User: How does a nanobody grip a surface where greasy side chains lie among charged groups and exposed backbone? Covering the first means accommodating the others. My target is a DUF5615 domain-containing protein from Thermus.

Target sequence: MRLLLDENVERALFLGLKRRHPGLDVVRVVDVGLGGRSDAEVLEWAAREGRVLVSRDHATLSAEAARRIEEGRPMSGLILLRRGVGVGRILEDLELLLTAARPGELENAILYLPF

Starting nanobody: QLQLVETGGGLVKPGGSLRLSCVVSGFSLRFFGMAWVRQAPGKELEWVSSIIAITGKIYYEDSVKGRFTISTDNAKNTLYLQMSSLKPEDTAVYYCARDGINIGIFSYWGQGTQVTVSS

Predicted structure:
């Protein structure tokens, strides 16, 4: 699984993932030149790169992702982090997903964490 | 396309048992809240049970606790409801649904399977 972390994801989550899973292919939106881009642009880039987008939940992203699916446009997956939930609990559930998911299993899926 | 297909309904006497199945295609059920809901003739939808397979969390409506068991077979992408000690008030169309967090609003659900408990 290849991840893309949106701008609104805590740096602590990124560092925790890298520390506990050093072989994980994870990048941040800000590190690939997508800082300040629209949700539609970030979703399109993630799809072209075959990356699952991870973002703190917000209405414009979830609406844009749903529109993409309705239009039949490919999406490698979207993981929405519920507001008010700490990085530690998110990391636990994200690790469950990383170990359990098979290749392509999250295609065109919108998931919320924690489970 | 996303599909949920319920089977296993039928006519059974009071005290009997049935096992409902819901075969899911188009997504992996283990990452979502899955639910059984039912609708008796002339009544509103009633939540019965929910499961989140990846975490193992299971919930039951009070009137079915101890009589019904929800489960999944993740390899077959199938949700089950084992019903025992059936009563006439269990008579309903039973639906399999995704996103069992919000009982009144489900993203996807099947066509239903009829369960009739009668002498």
């Amino acid at each position: 699984m290849r991840l893309l972390l949106d701008e609104n994801v805590e740096r602590a989550l990124f560092l925790g993932l890298k520390r506990r899973h050093p072989g994980l292919d994870v990048v941040r939106v800000v590190d690939v030149g997508l800082g300040g881009r629209s949700d539609a642009e970030v979703l399109e880039w993630a799809a072209r790169e075959g990356r699952v987008l991870v973002s703190r939940d917000h209405a414009t992203l979830s609406a844009e992702a749903a529109r993409r699916i309705e239009e039949g446009r490919p999406m490698s997956g979207l993981i929405l982090l519920r507001r008010g939930v700490g990085v530690g609990r998110i990391l636990e559930d994200l690790e469950l997903l990383l170990t359990a998911a098979r290749p392509g299993e999250l295609e065109n899926a919108i998931l919320y964490l924690p489970f | 396309q996303l599909q949920l297909v319920e089977t296993g309904g039928g006519l059974v006497k009071p005290g009997g048992s049935l096992r409902l199945s819901c075969v899911v295609s188009g997504f992996s059920l283990r990452f979502f809240g899955m639910a059984w809901v039912r609708q008796a003739p002339g009544k509103e939808l009633e939540w019965v049970s929910s499961i989140i397979a990846i975490t193992g969390k299971i919930y039951y409506e009070d009137s079915v606790k101890g009589r019904f068991t929800i489960s999944t077979d993740n390899a077959k992408n199938t949700l089950y409801l084992q019903m025992s000690s059936l009563k006439p008030e269990d008579t309903a169309v039973y639906y399999c649904a995704r996103d069992g967090i919000n009982i009144g609003i489900f993203s996807y659900w099947g066509q239903g399977t009829q369960v009739t408990v009668s002498s």

Advisor: In the starting model, binder F31 and I54 rest on a hydrophobic patch around target L97, while binder S28 and R30 engage target E105. All structures and outcomes here are computed, with no experiment behind them. Numbering runs sequentially along each chain, without an antibody scheme. Each design is compared with the baseline, the best one so far.

User: How does T55→I in the binder's CDR2 affect the thermodynamic favourability of binding?

Advisor: It is predicted to be essentially unaffected. Threonine and isoleucine both lie against target F115, so the extra hydrophobicity seems to buy little. Binder I52 loses its contact with F115, and binder K57 is no longer near the like charge of target R89. The start remains the baseline.

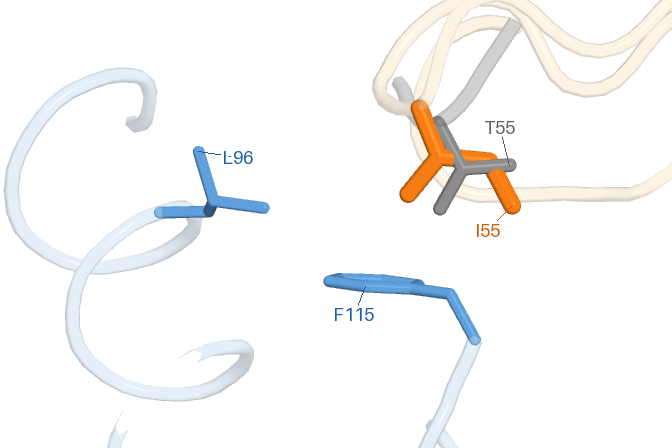
T55→I beside target L96 and F115, with the old side chain gray, the new one orange and target residues blue. Each close-up shows one of several predicted models, with close polar atoms joined by dashes; the text counts only contacts that most of the models share.

User: Quick sanity check on R30→A, I54→L and I101→L together: gain, loss, or wash?

Advisor: A predicted loss. Binder R30 has a salt bridge to target E105 and a hydrogen bond to the backbone of target A100, and an alanine side chain can make neither. That is a plausible cost, but the design has no reliable pose and the leucines may share the blame.

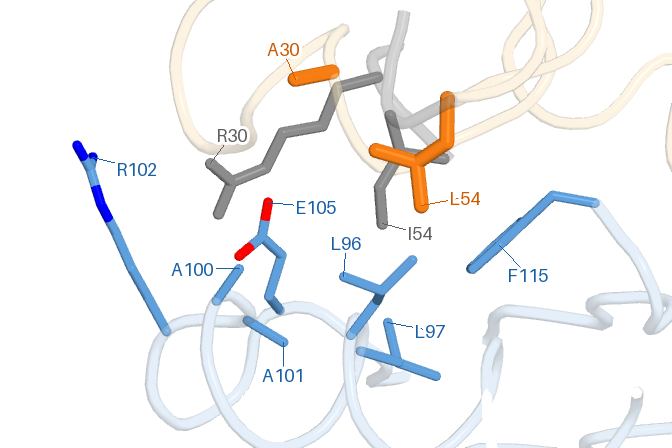
I54→L and R30→A among target L96, L97, A100, E105 and F115.

User: I need a binder at least as good as the baseline. Does I54→Y clear that bar?

Advisor: No, it is predicted to fall short. Binder I54 nestles among target L96, L97, A100 and F115. A long ring with a polar tip may fit that nonpolar spot poorly, though the model cannot place this variant with confidence.

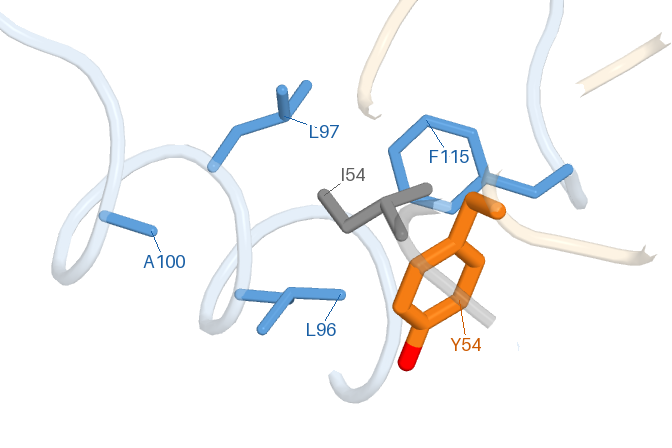
I54→Y with target L96, L97, A100 and F115.

User: What does S28→L in CDR1 do to the favourability of binding?

Advisor: It goes down in the prediction. The serine donates a hydrogen bond to target E105, which leucine's side chain cannot do. No dependable pose emerges, so that explanation is an inference.

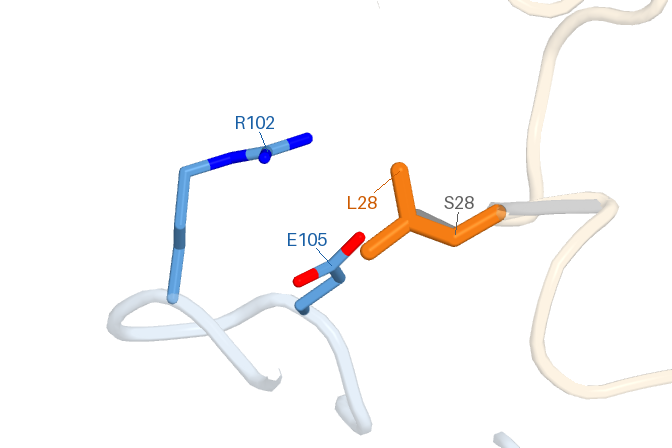
S28→L laid onto the earlier design's pose, near target R102 and E105.

User: And T55→K: gain, loss, or wash?

Advisor: A predicted gain. Lysine keeps threonine's contact with target F115 and adds a salt bridge to target D93. Since isoleucine here makes no real difference, the benefit probably comes from reaching the acid with a positive charge. K55 joins the baseline.

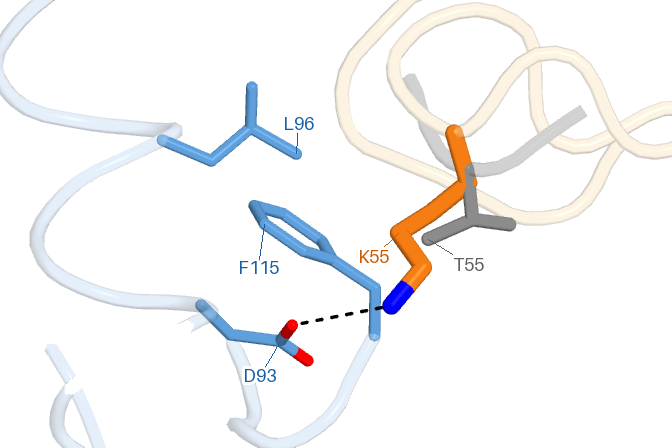
T55→K with target D93, L96 and F115.

User: Does a design with S28→G, R30→S and F31→W at least match that baseline?

Advisor: No, it is predicted to fall far short, with no trustworthy pose. All three original residues touch target E105, and binder F31 also fits against target L97, A101, L106 and L111. Removing the acid's partners while enlarging the ring may undo the grip of CDR1.

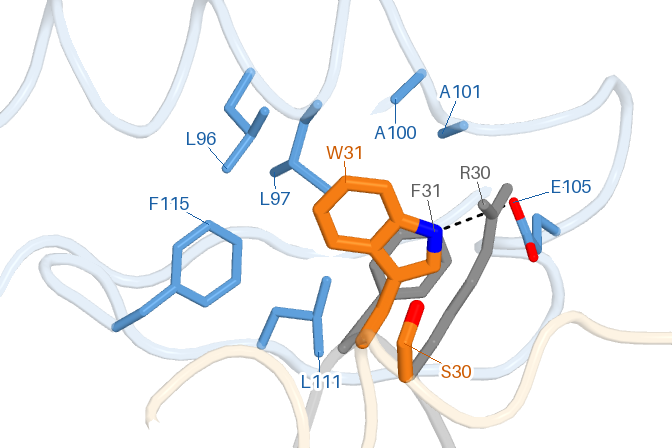
F31→W and R30→S among target L97, A100, A101, E105 and L111.

User: How does binding respond to R30→M, F31→L and I101→V?

Advisor: Its computed favourability goes down. Methionine loses the arginine's polar bonds and finds no lasting contact. Leucine still touches target L97 but misses L106 and L111, and valine gives up the isoleucine's contact with target Y112. The whole pose shifts, and the cost cannot be assigned to one swap.

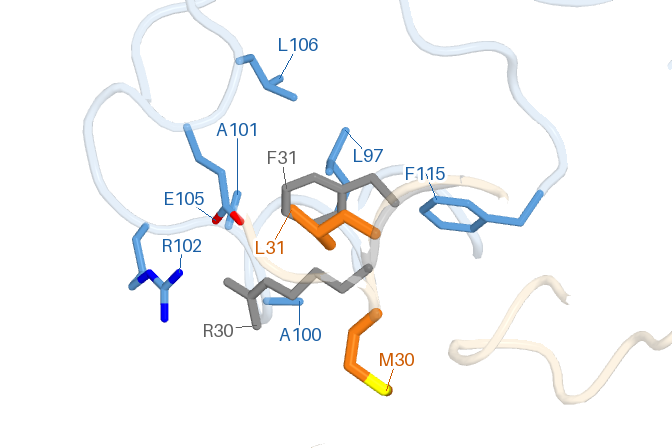
F31→L and R30→M with target L97, A100, A101, E105 and L106.

User: Quick check on F31→G, F32→Y and I52→M: gain, loss, or wash?

Advisor: A large predicted loss, and the model settles on no convincing pose. In the baseline, binder F32 leans on target L111 and binder I52 only grazes target F115. Deleting the well-packed ring of binder F31 is the likeliest cause, although this design does not isolate it.

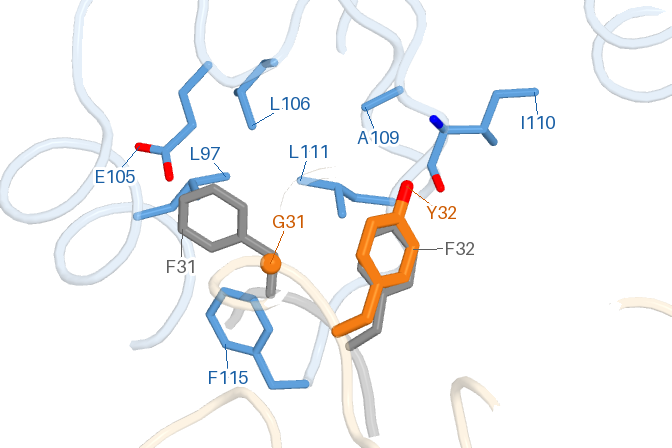
F31→G and F32→Y laid onto the earlier design's pose, near target L97, E105, L106, I110 and L111.

User: Does S107→D in CDR3 clear the baseline's bar?

Advisor: Yes, and it is predicted to surpass it by a wide margin. Neither serine nor aspartate holds a steady target contact here, so direct contacts do not explain it. Elsewhere, binder N102 gains hydrogen bonds to the backbone of target Y112 and P114 and rests against F115, suggesting an indirect effect on the loop. D107 is carried forward.

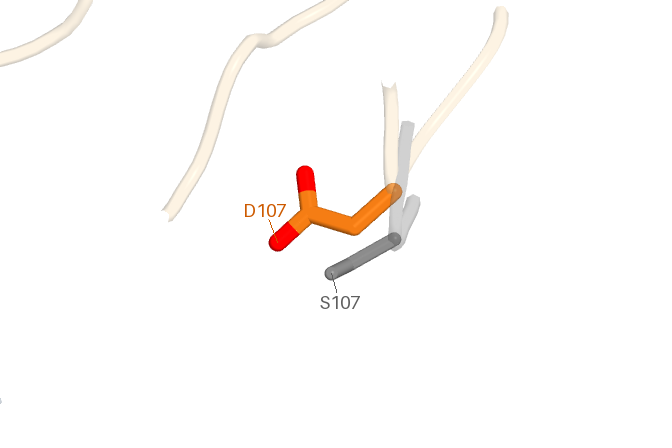
S107→D, with no target residue close enough to be drawn.

User: How is the favourability of binding affected by F32→Y, D99→E and I103→R?

Advisor: It is predicted to go up. Tyrosine keeps the ring's contact with target L111, adds Y112 and hydrogen-bonds to the backbone of I110. Glutamate, a carbon longer than the unengaged aspartate, forms a salt bridge with target R82. Arginine lies along R82 as isoleucine does, despite the like charge, and bonds to the backbone of target P114 and F115.

Binder N102 loses its hydrogen bonds to the target backbone, while binder G100 gains one to target R82 and binder I101 reaches target H58. The three swaps share the credit and enter the baseline together.

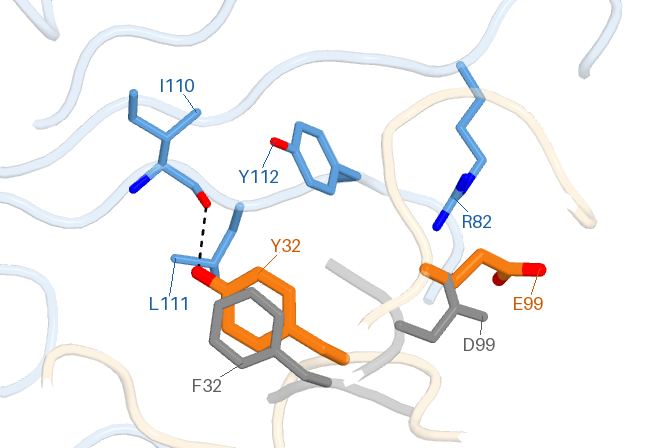
F32→Y and D99→E with target R82, I110, L111 and Y112.

User: G100→P: gain, loss, or wash?

Advisor: A modelled loss. Proline touches target Y112 but forfeits glycine's backbone hydrogen bond to target R82. The salt bridge of binder E99 also goes, as does the contact between binder I101 and target H58. The rigid ring probably forces a less suitable loop shape.

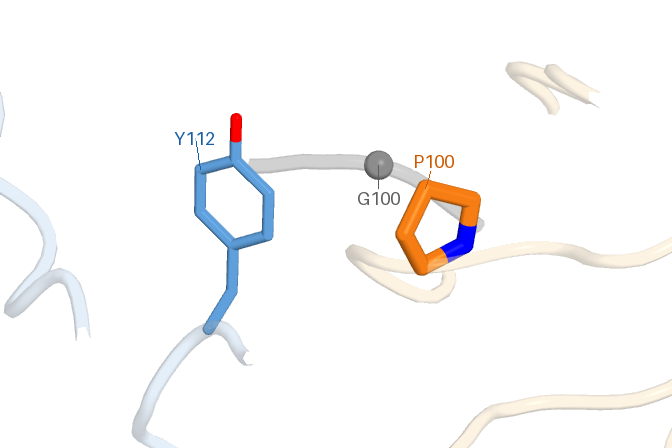
G100→P beside target Y112.

User: Is a design with R30→N, I54→W and I101→F at least as good as the baseline?

Advisor: No, it is expected to fall well short. Asparagine lacks the charge that pairs with target E105. Large rings also replace binder I54, next to target L96, and binder I101, among target H58, L80, R82 and Y112. Crowding is plausible, but the pose is too uncertain to show it.

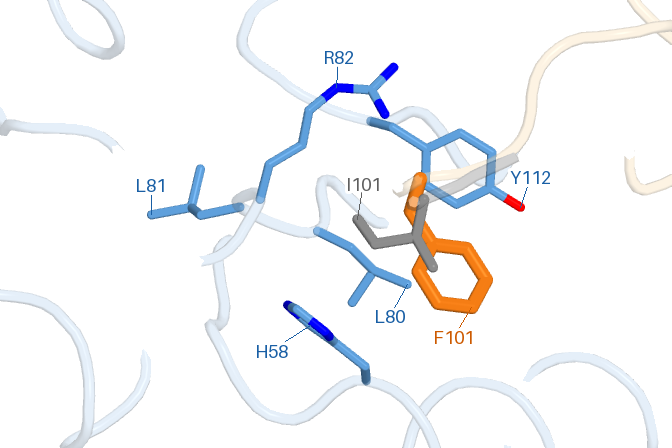
I101→F laid onto the earlier design's pose, among target H58, L80, R82 and Y112.

User: What happens to the favourability of binding with I52→L, I101→L and R103→P?

Advisor: It drops sharply in the prediction. Binder L52 still meets target F115, but binder L101 loses target H58 and L80, and proline loses the arginine's bonds to the target backbone. The salt bridge from binder E99 disappears too, so the damage appears to centre on CDR3.

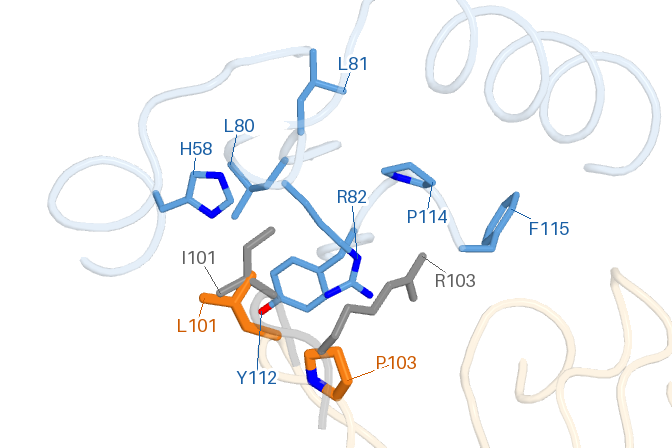
I101→L and R103→P with target H58, L80, R82, Y112, P114 and F115.

User: Sanity check on D107→F: gain, loss, or wash?

Advisor: A predicted loss. In the current baseline, the aspartate accepts a hydrogen bond from target Y112. Phenylalanine cannot replace that bond and finds no stable contact of its own, which likely accounts for the decline.

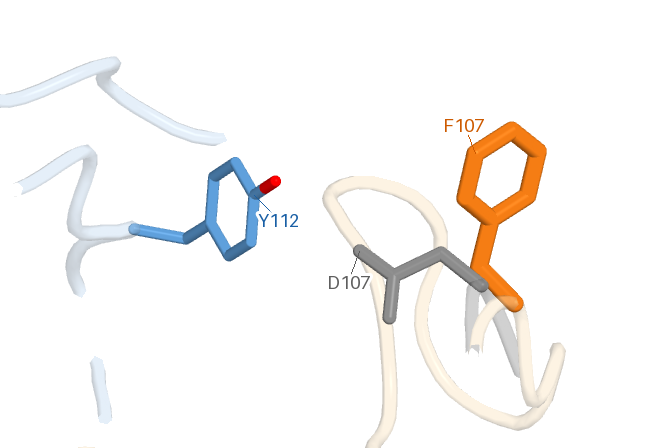
D107→F near target Y112.

User: Does R103→P alone clear the bar?

Advisor: No, the prediction puts it below the baseline. The hydrogen bonds to the backbone of target P114 and F115 vanish, and proline only brushes target R82. The drop is smaller than when I52→L and I101→L accompany it, suggesting that at least one of those adds its own cost.

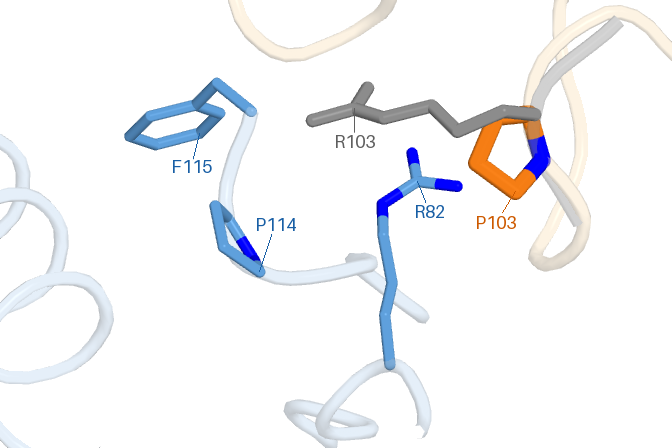
R103→P with target R82, P114 and F115.

User: How does Y32→K affect the favourability of binding?

Advisor: It is computed to go down steeply. Lysine keeps the hydrogen bond to the backbone of target I110 but loses the ring's packing against target L111 and Y112. Binder D107 also loses its bond to Y112. A donor alone seems insufficient without the aromatic surface.

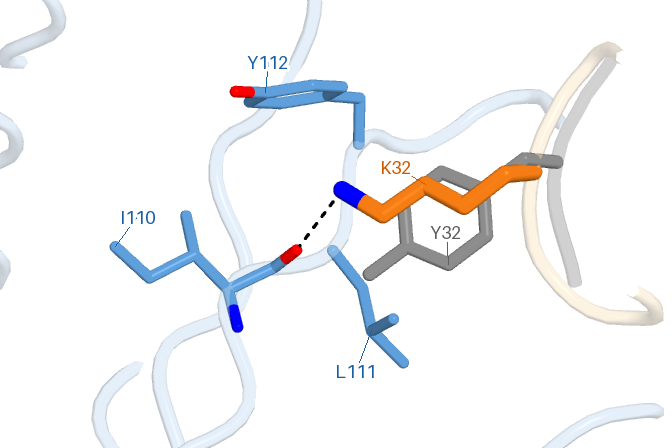
Y32→K with target I110, L111 and Y112.

User: And I101→V by itself: gain, loss, or wash?

Advisor: A loss, by the prediction. Valine retains the backbone hydrogen bond to target R82 and the contact with Y112, but no longer reaches target H58 or L80. Binder Y32 also slips off Y112. Isoleucine's extra carbon appears to fill useful space.

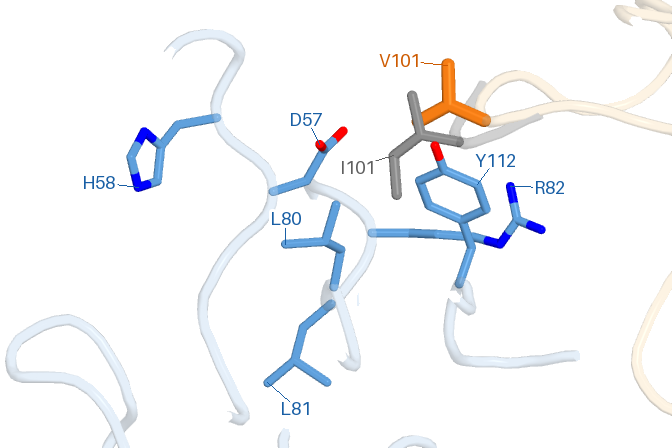
I101→V among target H58, L80, R82 and Y112.

User: Does the design with R30→L, Y32→H and R98→T measure up to the baseline?

Advisor: No, it is predicted to fall far below it. Leucine loses the arginine's polar bonds and scarcely reaches target A100. Histidine stays against target L111 but loses I110 and Y112, and binder D107 lets go of Y112 as well. Binder R98 only skims Y112 and threonine makes no steady contact, so the CDR1 swaps are the likelier causes.

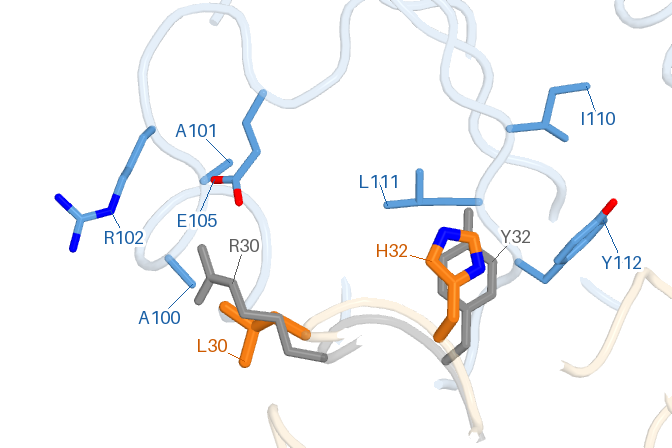
Y32→H and R30→L with target A100, E105, I110, L111 and Y112.

User: Which design comes out best overall?

Advisor: The one carrying F32→Y, T55→K, D99→E, I103→R and S107→D. It is predicted to bind far better than the start, and its interface is modelled with confidence.

Final sequence: QLQLVETGGGLVKPGGSLRLSCVVSGFSLRFYGMAWVRQAPGKELEWVSSIIAIKGKIYYEDSVKGRFTISTDNAKNTLYLQMSSLKPEDTAVYYCAREGINRGIFDYWGQGTQVTVSS

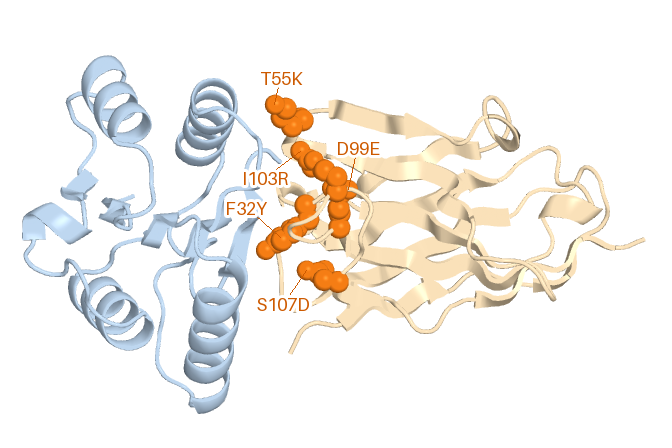
The whole final complex, with the target pale blue, the binder pale orange and side chains that differ from the start as orange spheres.

User: So what does this target want from a binder?

Advisor: The predictions favour closely fitted hydrophobic side chains with polar partners around them. On the binder, that means phenylalanine at 31 against target L97 and L111, isoleucine at 54 against target L96 and F115, and isoleucine at 101 reaching target H58 and L80. Tyrosine at 32 supplies both a ring and a hydrogen bond to the target backbone.

Around that core, they favour binder S28 and R30 facing target E105, binder K55 facing target D93, binder E99 facing target R82, and binder D107 facing target Y112. Binder R103 offers donors to the backbone at the target's C-terminal end, and glycine at 100 lets the binder's own backbone meet target R82.

They argue against bulky rings at binder position 54, a shorter side chain at 101, lysine in place of the ring at 32, proline at 100 or 103, and hydrophobic replacements at 28 or 107. Keeping binder R30 and F31 also looks prudent, though that evidence comes only from designs with several swaps.